Designing a minibinder against a DUF433 domain-containing protein

The target is a DUF433 domain-containing protein, with this sequence: MSYLERITVDSEICHGKPCIRGMRWPVEVIIDMIGSGMGFDQILSDHPELEREDIIASLHYAKLSLSGKPLKDVA

The starting minibinder is: MSEEELRRRLKVAGFLLLAYVDEDDPDYAKLKEVIEQGPRDARAARRLFRRARGRLIRAAKRRRLSARQYALMLRDYRTLMRLLRELERREAQ

Structure prediction before any mutation:
Amino acid sequence: MSYLERITVDSEICHGKPCIRGMRWPVEVIIDMIGSGMGFDQILSDHPELEREDIIASLHYAKLSLSGKPLKDVA
Amino acid sequence: MSEEELRRRLKVAGFLLLAYVDEDDPDYAKLKEVIEQGPRDARAARRLFRRARGRLIRAAKRRRLSARQYALMLRDYRTLMRLLRELERREAQ
């Protein structure tokens, strides 16, 4: 399964937000955990329903979704 | 645990739990706001999420969540409530 195949966008799941493998697990929450400095091992330990490939897929999705926003607008 | 780490874990547990709340739930907007901005009053936030517990369980039954998904929802609820109690304890000092 390719990384992006792990990303589900379904209006009936998490209000249409990108989620992991049809679960109610939003990609944005995974990105928040990484951005807060959590390592992959800690994330997987805290959330055993996730796989390492789900975290990688979330990063691929985030990269794909990037707009050309200036950093000052993100803050 | 630092307050920064506590609040980060609160936010994660809160958003995971919010994924099980219907958008037409009477408290959806308030629950979302508290999670997004972080609770300003941990006691009030704990009462808000406690009131939502029954609706979460009923929604899970309507959606026919698997036993595994249901257990994960309850785990996230328990985690959120534990962290809110700790934040409340720190606010009392």

Every structure and binding outcome here is computed, and none has been measured.

1. The first round makes two binder substitutions, Arg8→Trp in helix 1 and Arg75→Tyr in helix 4, and predicted binding is far weaker. Arg8 rests against target Ser36 and Met38, while Arg75 forms a salt bridge with target Glu49. The variant cannot be placed reliably on the target, and neither substitution can be blamed individually.

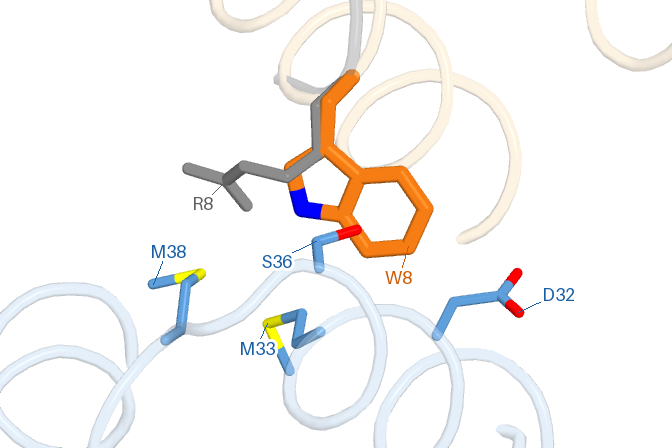
Arg8→Trp overlaid on the earlier pose, with the old side chain gray, the new one orange, and target Asp32, Met33, Ser36 and Met38 blue. Dashes in these pictures mark polar contacts in a single prediction; the discussion ignores those that don't recur across predictions.

2. Leu16→Glu, in helix 1 of the starting design, is predicted to be very harmful. The leucine lies against target Trp25, whereas glutamate yields no dependable bound structure. A charged group is probably a poor substitute for hydrocarbon beside that aromatic ring.

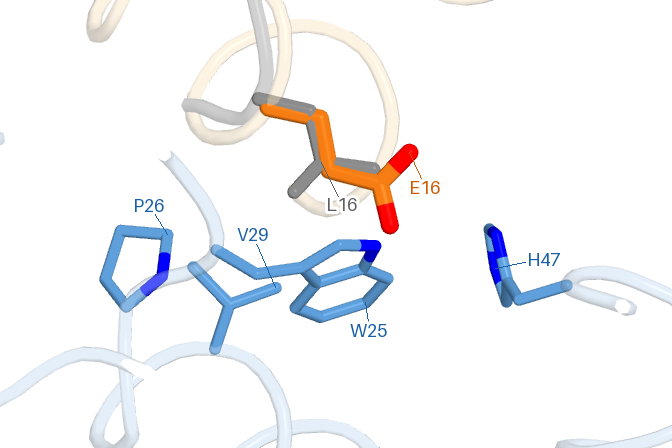
Leu16→Glu overlaid on the earlier pose, near target Trp25 and Val29.

3. With Phe15→Leu in helix 1, computed binding goes up. Leucine keeps the contact with target Val29, and binder Ala19 now meets target Pro26. The smaller hydrophobic side chain may let the helix settle more snugly. This variant becomes the incumbent, the design on which new substitutions are made.

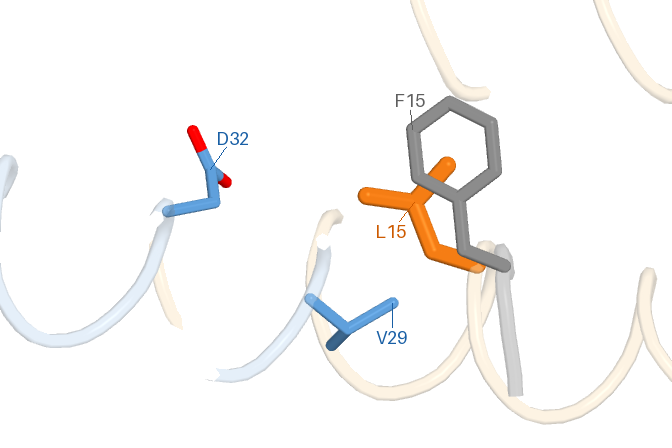
Phe15→Leu beside target Val29 and Asp32.

4. Tyr20→Ser, in the loop after helix 1, makes the modelled interaction weaker. Tyrosine leans on target Arg24, but serine hardly reaches it, apparently giving up the ring's packing for nothing in return. The incumbent stays.

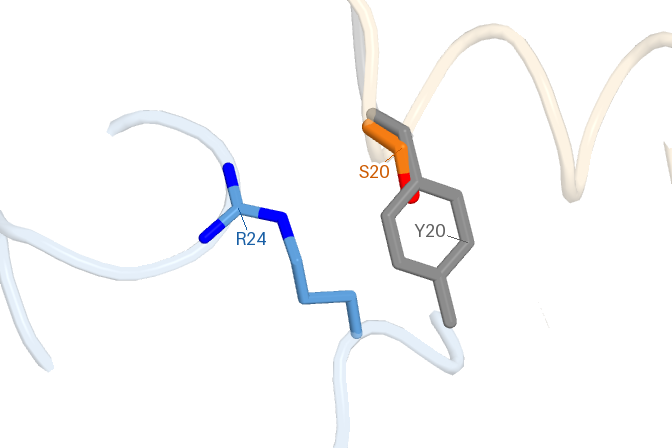
Tyr20→Ser beside target Arg24.

5. Val12→Ala in helix 1 is predicted to be helpful. Alanine still touches target Met33, while target Asp32 gains a salt bridge with binder Lys11 and packing from binder Leu15. Trimming the branched valine plausibly lets the helix approach more closely. Ala12 joins Leu15 in the incumbent.

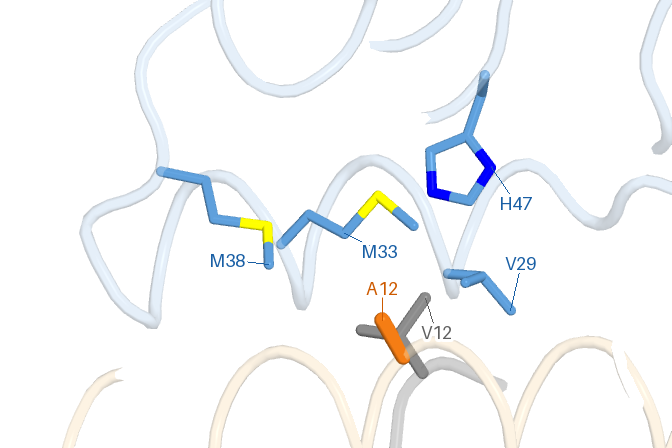
Val12→Ala among target Val29, Met33, Met38 and His47.

6. Two loop substitutions, Tyr20→Ser and Arg63→Glu, come together, and predicted binding is far stronger. Arg63 puts positive charge beside target Arg24. Glu63 instead forms a salt bridge with it, touches target Ile13 and hydrogen-bonds to the backbone of target Cys14. Ser20 replaces tyrosine's packing with a hydrogen bond to target Arg24 and a backbone bond to target His15. The backbones of binder Leu16 and Leu17 also engage that arginine as binder Ala19 releases it.

Turning repulsion into attraction may allow an arrangement in which serine, unfavorable in round 4, becomes useful. Glu63 is not tested alone, however, so the credit belongs to the pair, and both are carried forward.

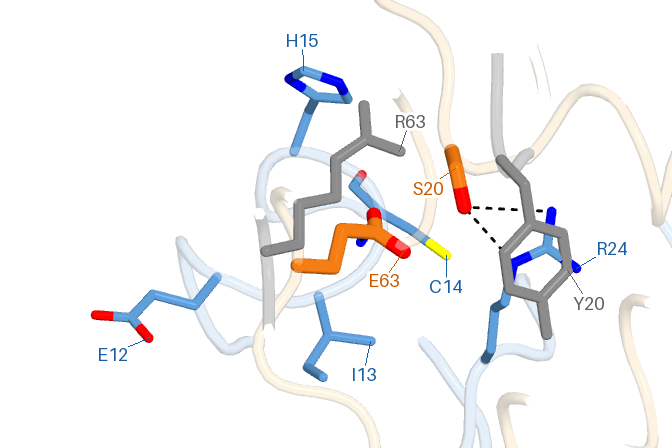
Arg63→Glu and Tyr20→Ser near target Ile13, Cys14, His15 and Arg24, with the old binder overlaid on the new pose.

7. The Leu16→Tyr variant is expected to be a weaker binder than the new incumbent. Tyrosine keeps the contact with target Trp25 and adds a hydrogen bond to the backbone of target Arg24, but loses leucine's contact with target Val29. Hydrophobic fit seems to matter more here than the extra bond, and Leu16 stays.

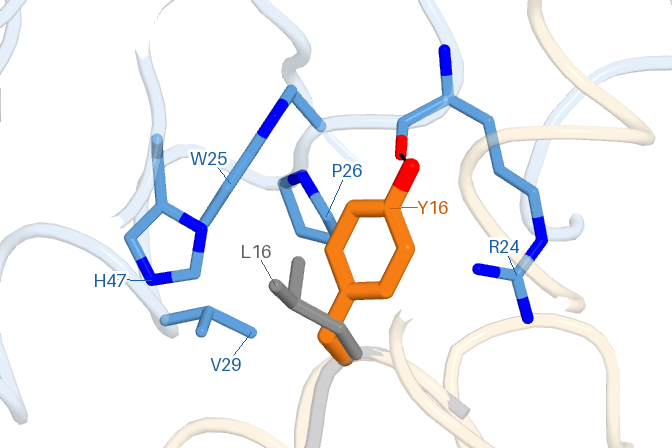
Leu16→Tyr among target Arg24, Trp25 and Val29.

8. Arg75→Glu is predicted to be harmless, though no improvement. The salt bridge to target Glu49 disappears and the new glutamate finds no lasting partner, while binder Asp76 pairs with target Arg24. Either the old bridge contributes little or the new one compensates. The incumbent keeps Arg75.

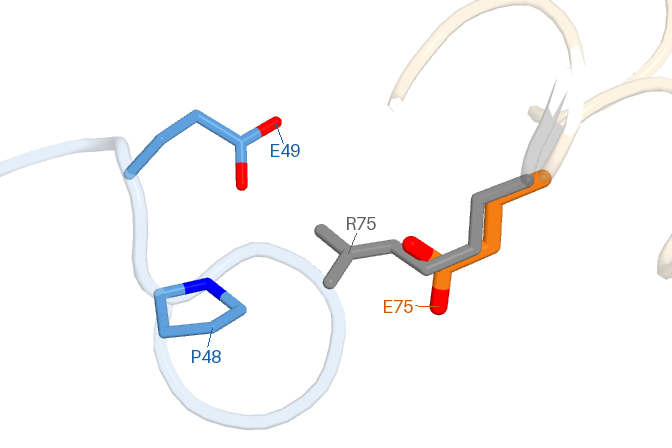
Arg75→Glu near target Pro48 and Glu49.

9. Combining Leu15→Arg with the loop substitution Arg64→Glu sends computed binding sharply down. Arg15 retains contact with target Val29 and Asp32 and forms a salt bridge with the latter, but binder Lys11 loses its own bridge there. Glu64 gives up arginine's pairing with target Glu12, and the backbones of binder Leu16 and Leu17 release target Arg24. Either substitution could be responsible, and neither is kept.

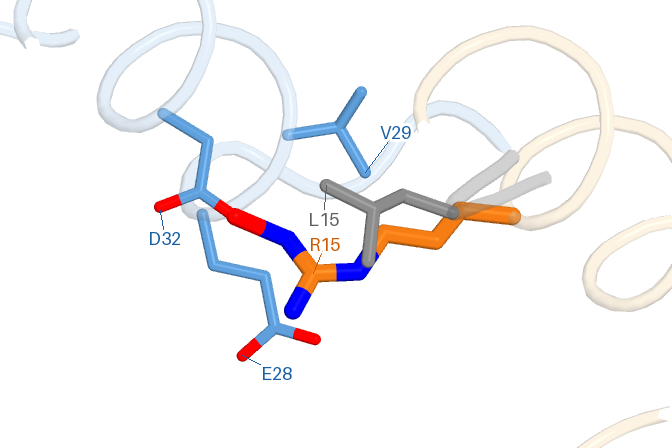
Leu15→Arg beside target Glu28, Val29 and Asp32.

10. After Ser20→His, the modelled interaction gets much weaker. Histidine rests on target Arg24 without serine's hydrogen bonds to that residue and target His15. Backbone bonds from binder Leu16, Leu17 and Asp22 also vanish, suggesting that this loop arrangement needs a small side chain. Ser20 remains.

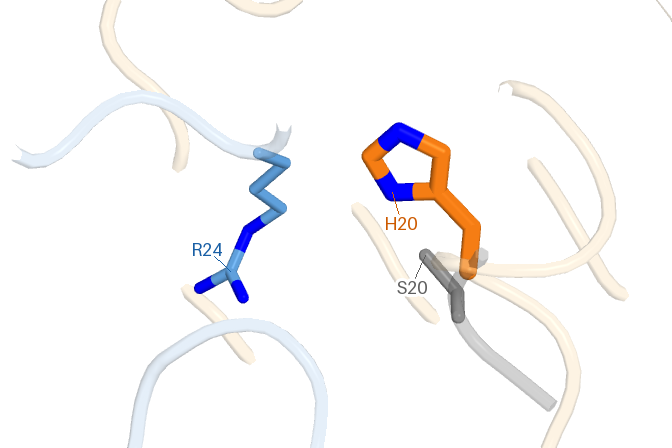
Ser20→His beside target Arg24.

11. Gln69→Ile in helix 4 is predicted to be very harmful. Glutamine touches target Met23 and hydrogen-bonds to the backbone of target Arg24, whereas isoleucine only grazes the arginine. Binder Glu63 and Arg64 lose packing too. Glutamine's reach and polar amide probably help seat this region, and the incumbent retains it.

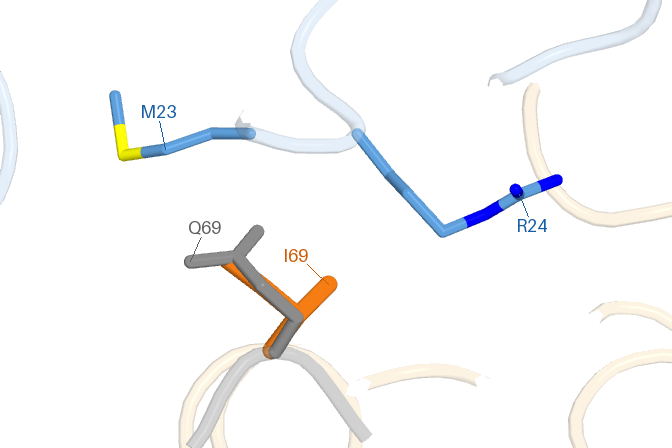
Gln69→Ile beside target Met23 and Arg24.

12. This round pairs Asp22→Gln in a loop with Leu72→Lys in helix 4, and predicted binding is far weaker. Lys72 turns a packing contact with target Glu49 into a salt bridge, but Gln22 touches target His15 without aspartate's backbone hydrogen bond. Binder Leu16, Leu17 and Ser20 lose their backbone bonds too, and binder Lys32 approaches the like-charged target Lys17. These costs appear to outweigh the new bridge, and the pair is dropped.

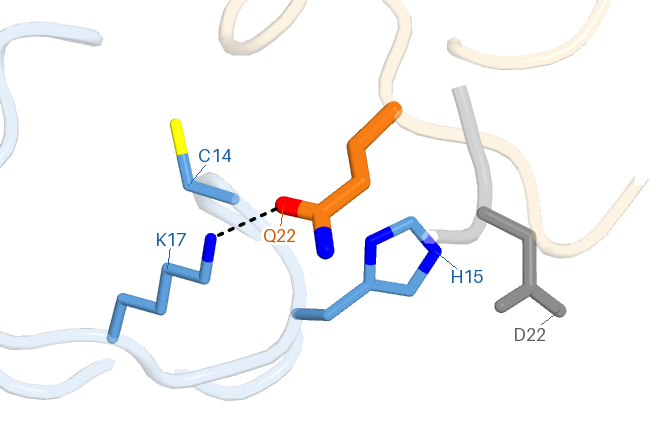
Asp22→Gln near target Cys14, His15 and Lys17, with the old binder overlaid on the new pose.

13. Arg64→Asn leaves computed binding about the same. The salt bridge with target Glu12 goes, but asparagine still touches that residue and their backbones form a hydrogen bond. Positive charge therefore seems optional here, though Arg64 stays in the incumbent.

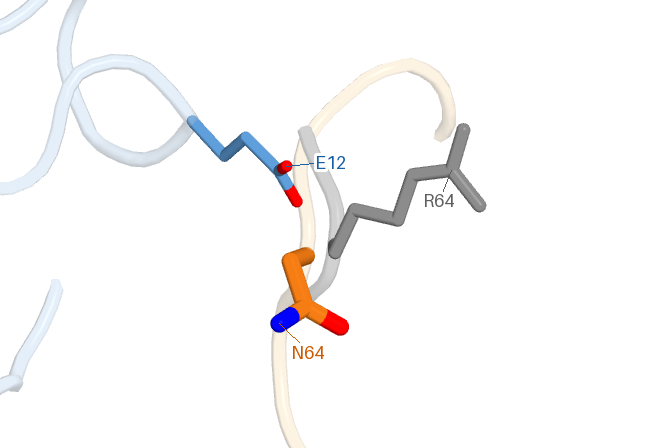
Arg64→Asn beside target Glu12.

14. With Leu16→Ala, the design is expected to be a much weaker binder. Leucine spans target Trp25 and Val29, while the alanine variant has no trustworthy placement and is set aside. Together with glutamate and tyrosine, this suggests that the site needs both leucine's nonpolar character and its shape.

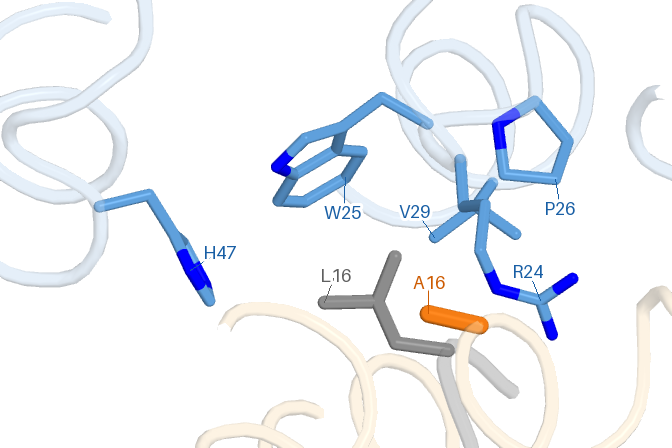
Leu16→Ala among target Trp25, Pro26 and Val29.

15. When Lys11→Asn in helix 1 accompanies Leu16→Tyr, the modelled interaction gets far weaker. Asn11 loses lysine's salt bridge with target Asp32 and merely brushes target Ser36, while Tyr16 again lacks contact with target Val29. Tyrosine alone costs less in round 7, so the missing bridge probably adds to the damage. Neither is adopted.

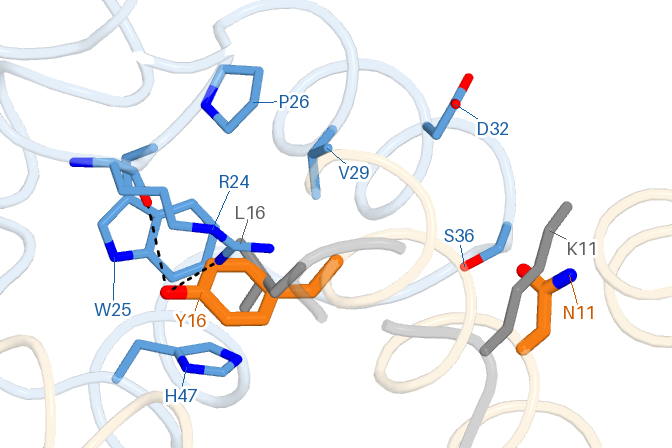
Leu16→Tyr and Lys11→Asn with target Trp25, Val29, Asp32 and Ser36.

16. Arg8→Val plus Ser20→Glu brings computed binding steeply down. Valine preserves the contacts with target Ser36 and Met38. Glu20 trades serine's hydrogen bonds for a salt bridge to target Arg24, and binder Leu17 loses its backbone bond there. Crowding at position 20 would fit the histidine result, but valine's share is unknown. The incumbent stands.

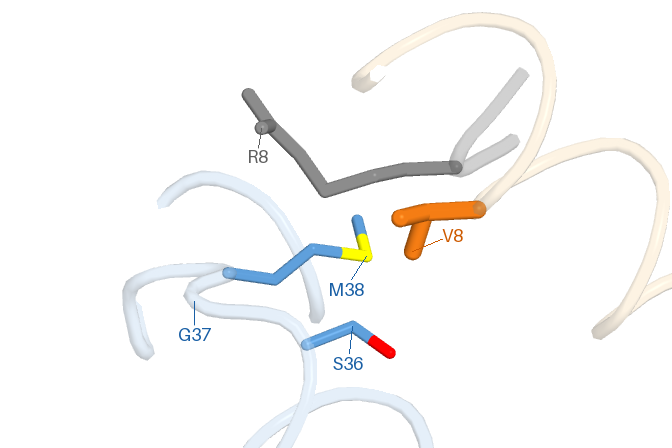
Arg8→Val beside target Ser36, Gly37 and Met38.

17. Lys11→Arg is predicted to be harmful. The salt bridge to target Asp32 survives, yet binder Leu16 and Leu17 lose their backbone bonds to target Arg24, and binder Glu63 leaves target Ile13. The bulkier charged group may nudge the helix out of position, and Lys11 stays.

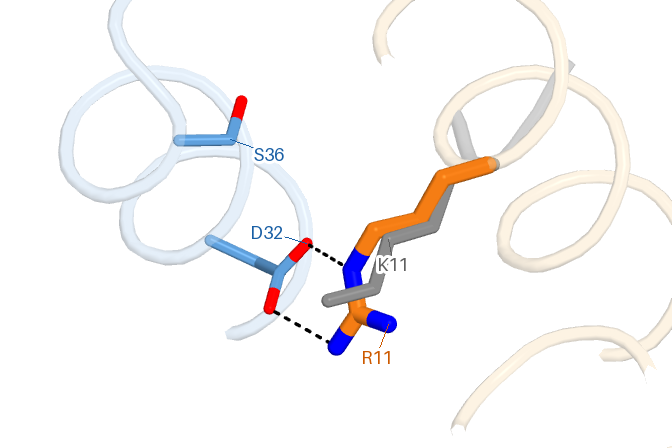
Lys11→Arg beside target Asp32 and Ser36.

The best design overall comes from round 6 and carries Val12→Ala, Phe15→Leu, Tyr20→Ser and Arg63→Glu. Its interface is confidently modelled, and its predicted binding is far stronger than the starting design's.

Its sequence is: MSEEELRRRLKAAGLLLLASVDEDDPDYAKLKEVIEQGPRDARAARRLFRRARGRLIRAAKRERLSARQYALMLRDYRTLMRLLRELERREAQ

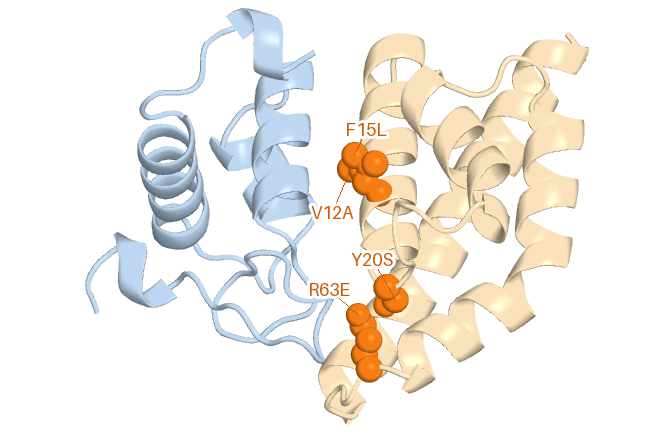
The final complex, with the target pale blue, the binder pale orange and the substituted side chains as orange spheres.

The predictions favor a binder organized around target Arg24. On the binder, that means acidic Glu63 together with small, polar Ser20, the amide of Gln69, and backbone hydrogen bonds from Leu16 and Leu17. The backbones of binder Ser20 and Asp22 extend this network to target His15.

Along helix 1, they favor modest nonpolar side chains: Ala12 against target Met33, Leu15 against target Val29, and Leu16 across target Trp25 and Val29. Binder Lys11 supplies the preferred partner for target Asp32, while the positive charges at binder positions 64 and 75 look replaceable.

The changes to avoid are a charged, tiny or aromatic residue at binder position 16, a larger side chain at 20 once Glu63 is present, and isoleucine at 69. New salt bridges also deserve caution, because predicted binding falls whenever they come at the expense of the backbone bonds from binder Leu16 or Leu17 to target Arg24.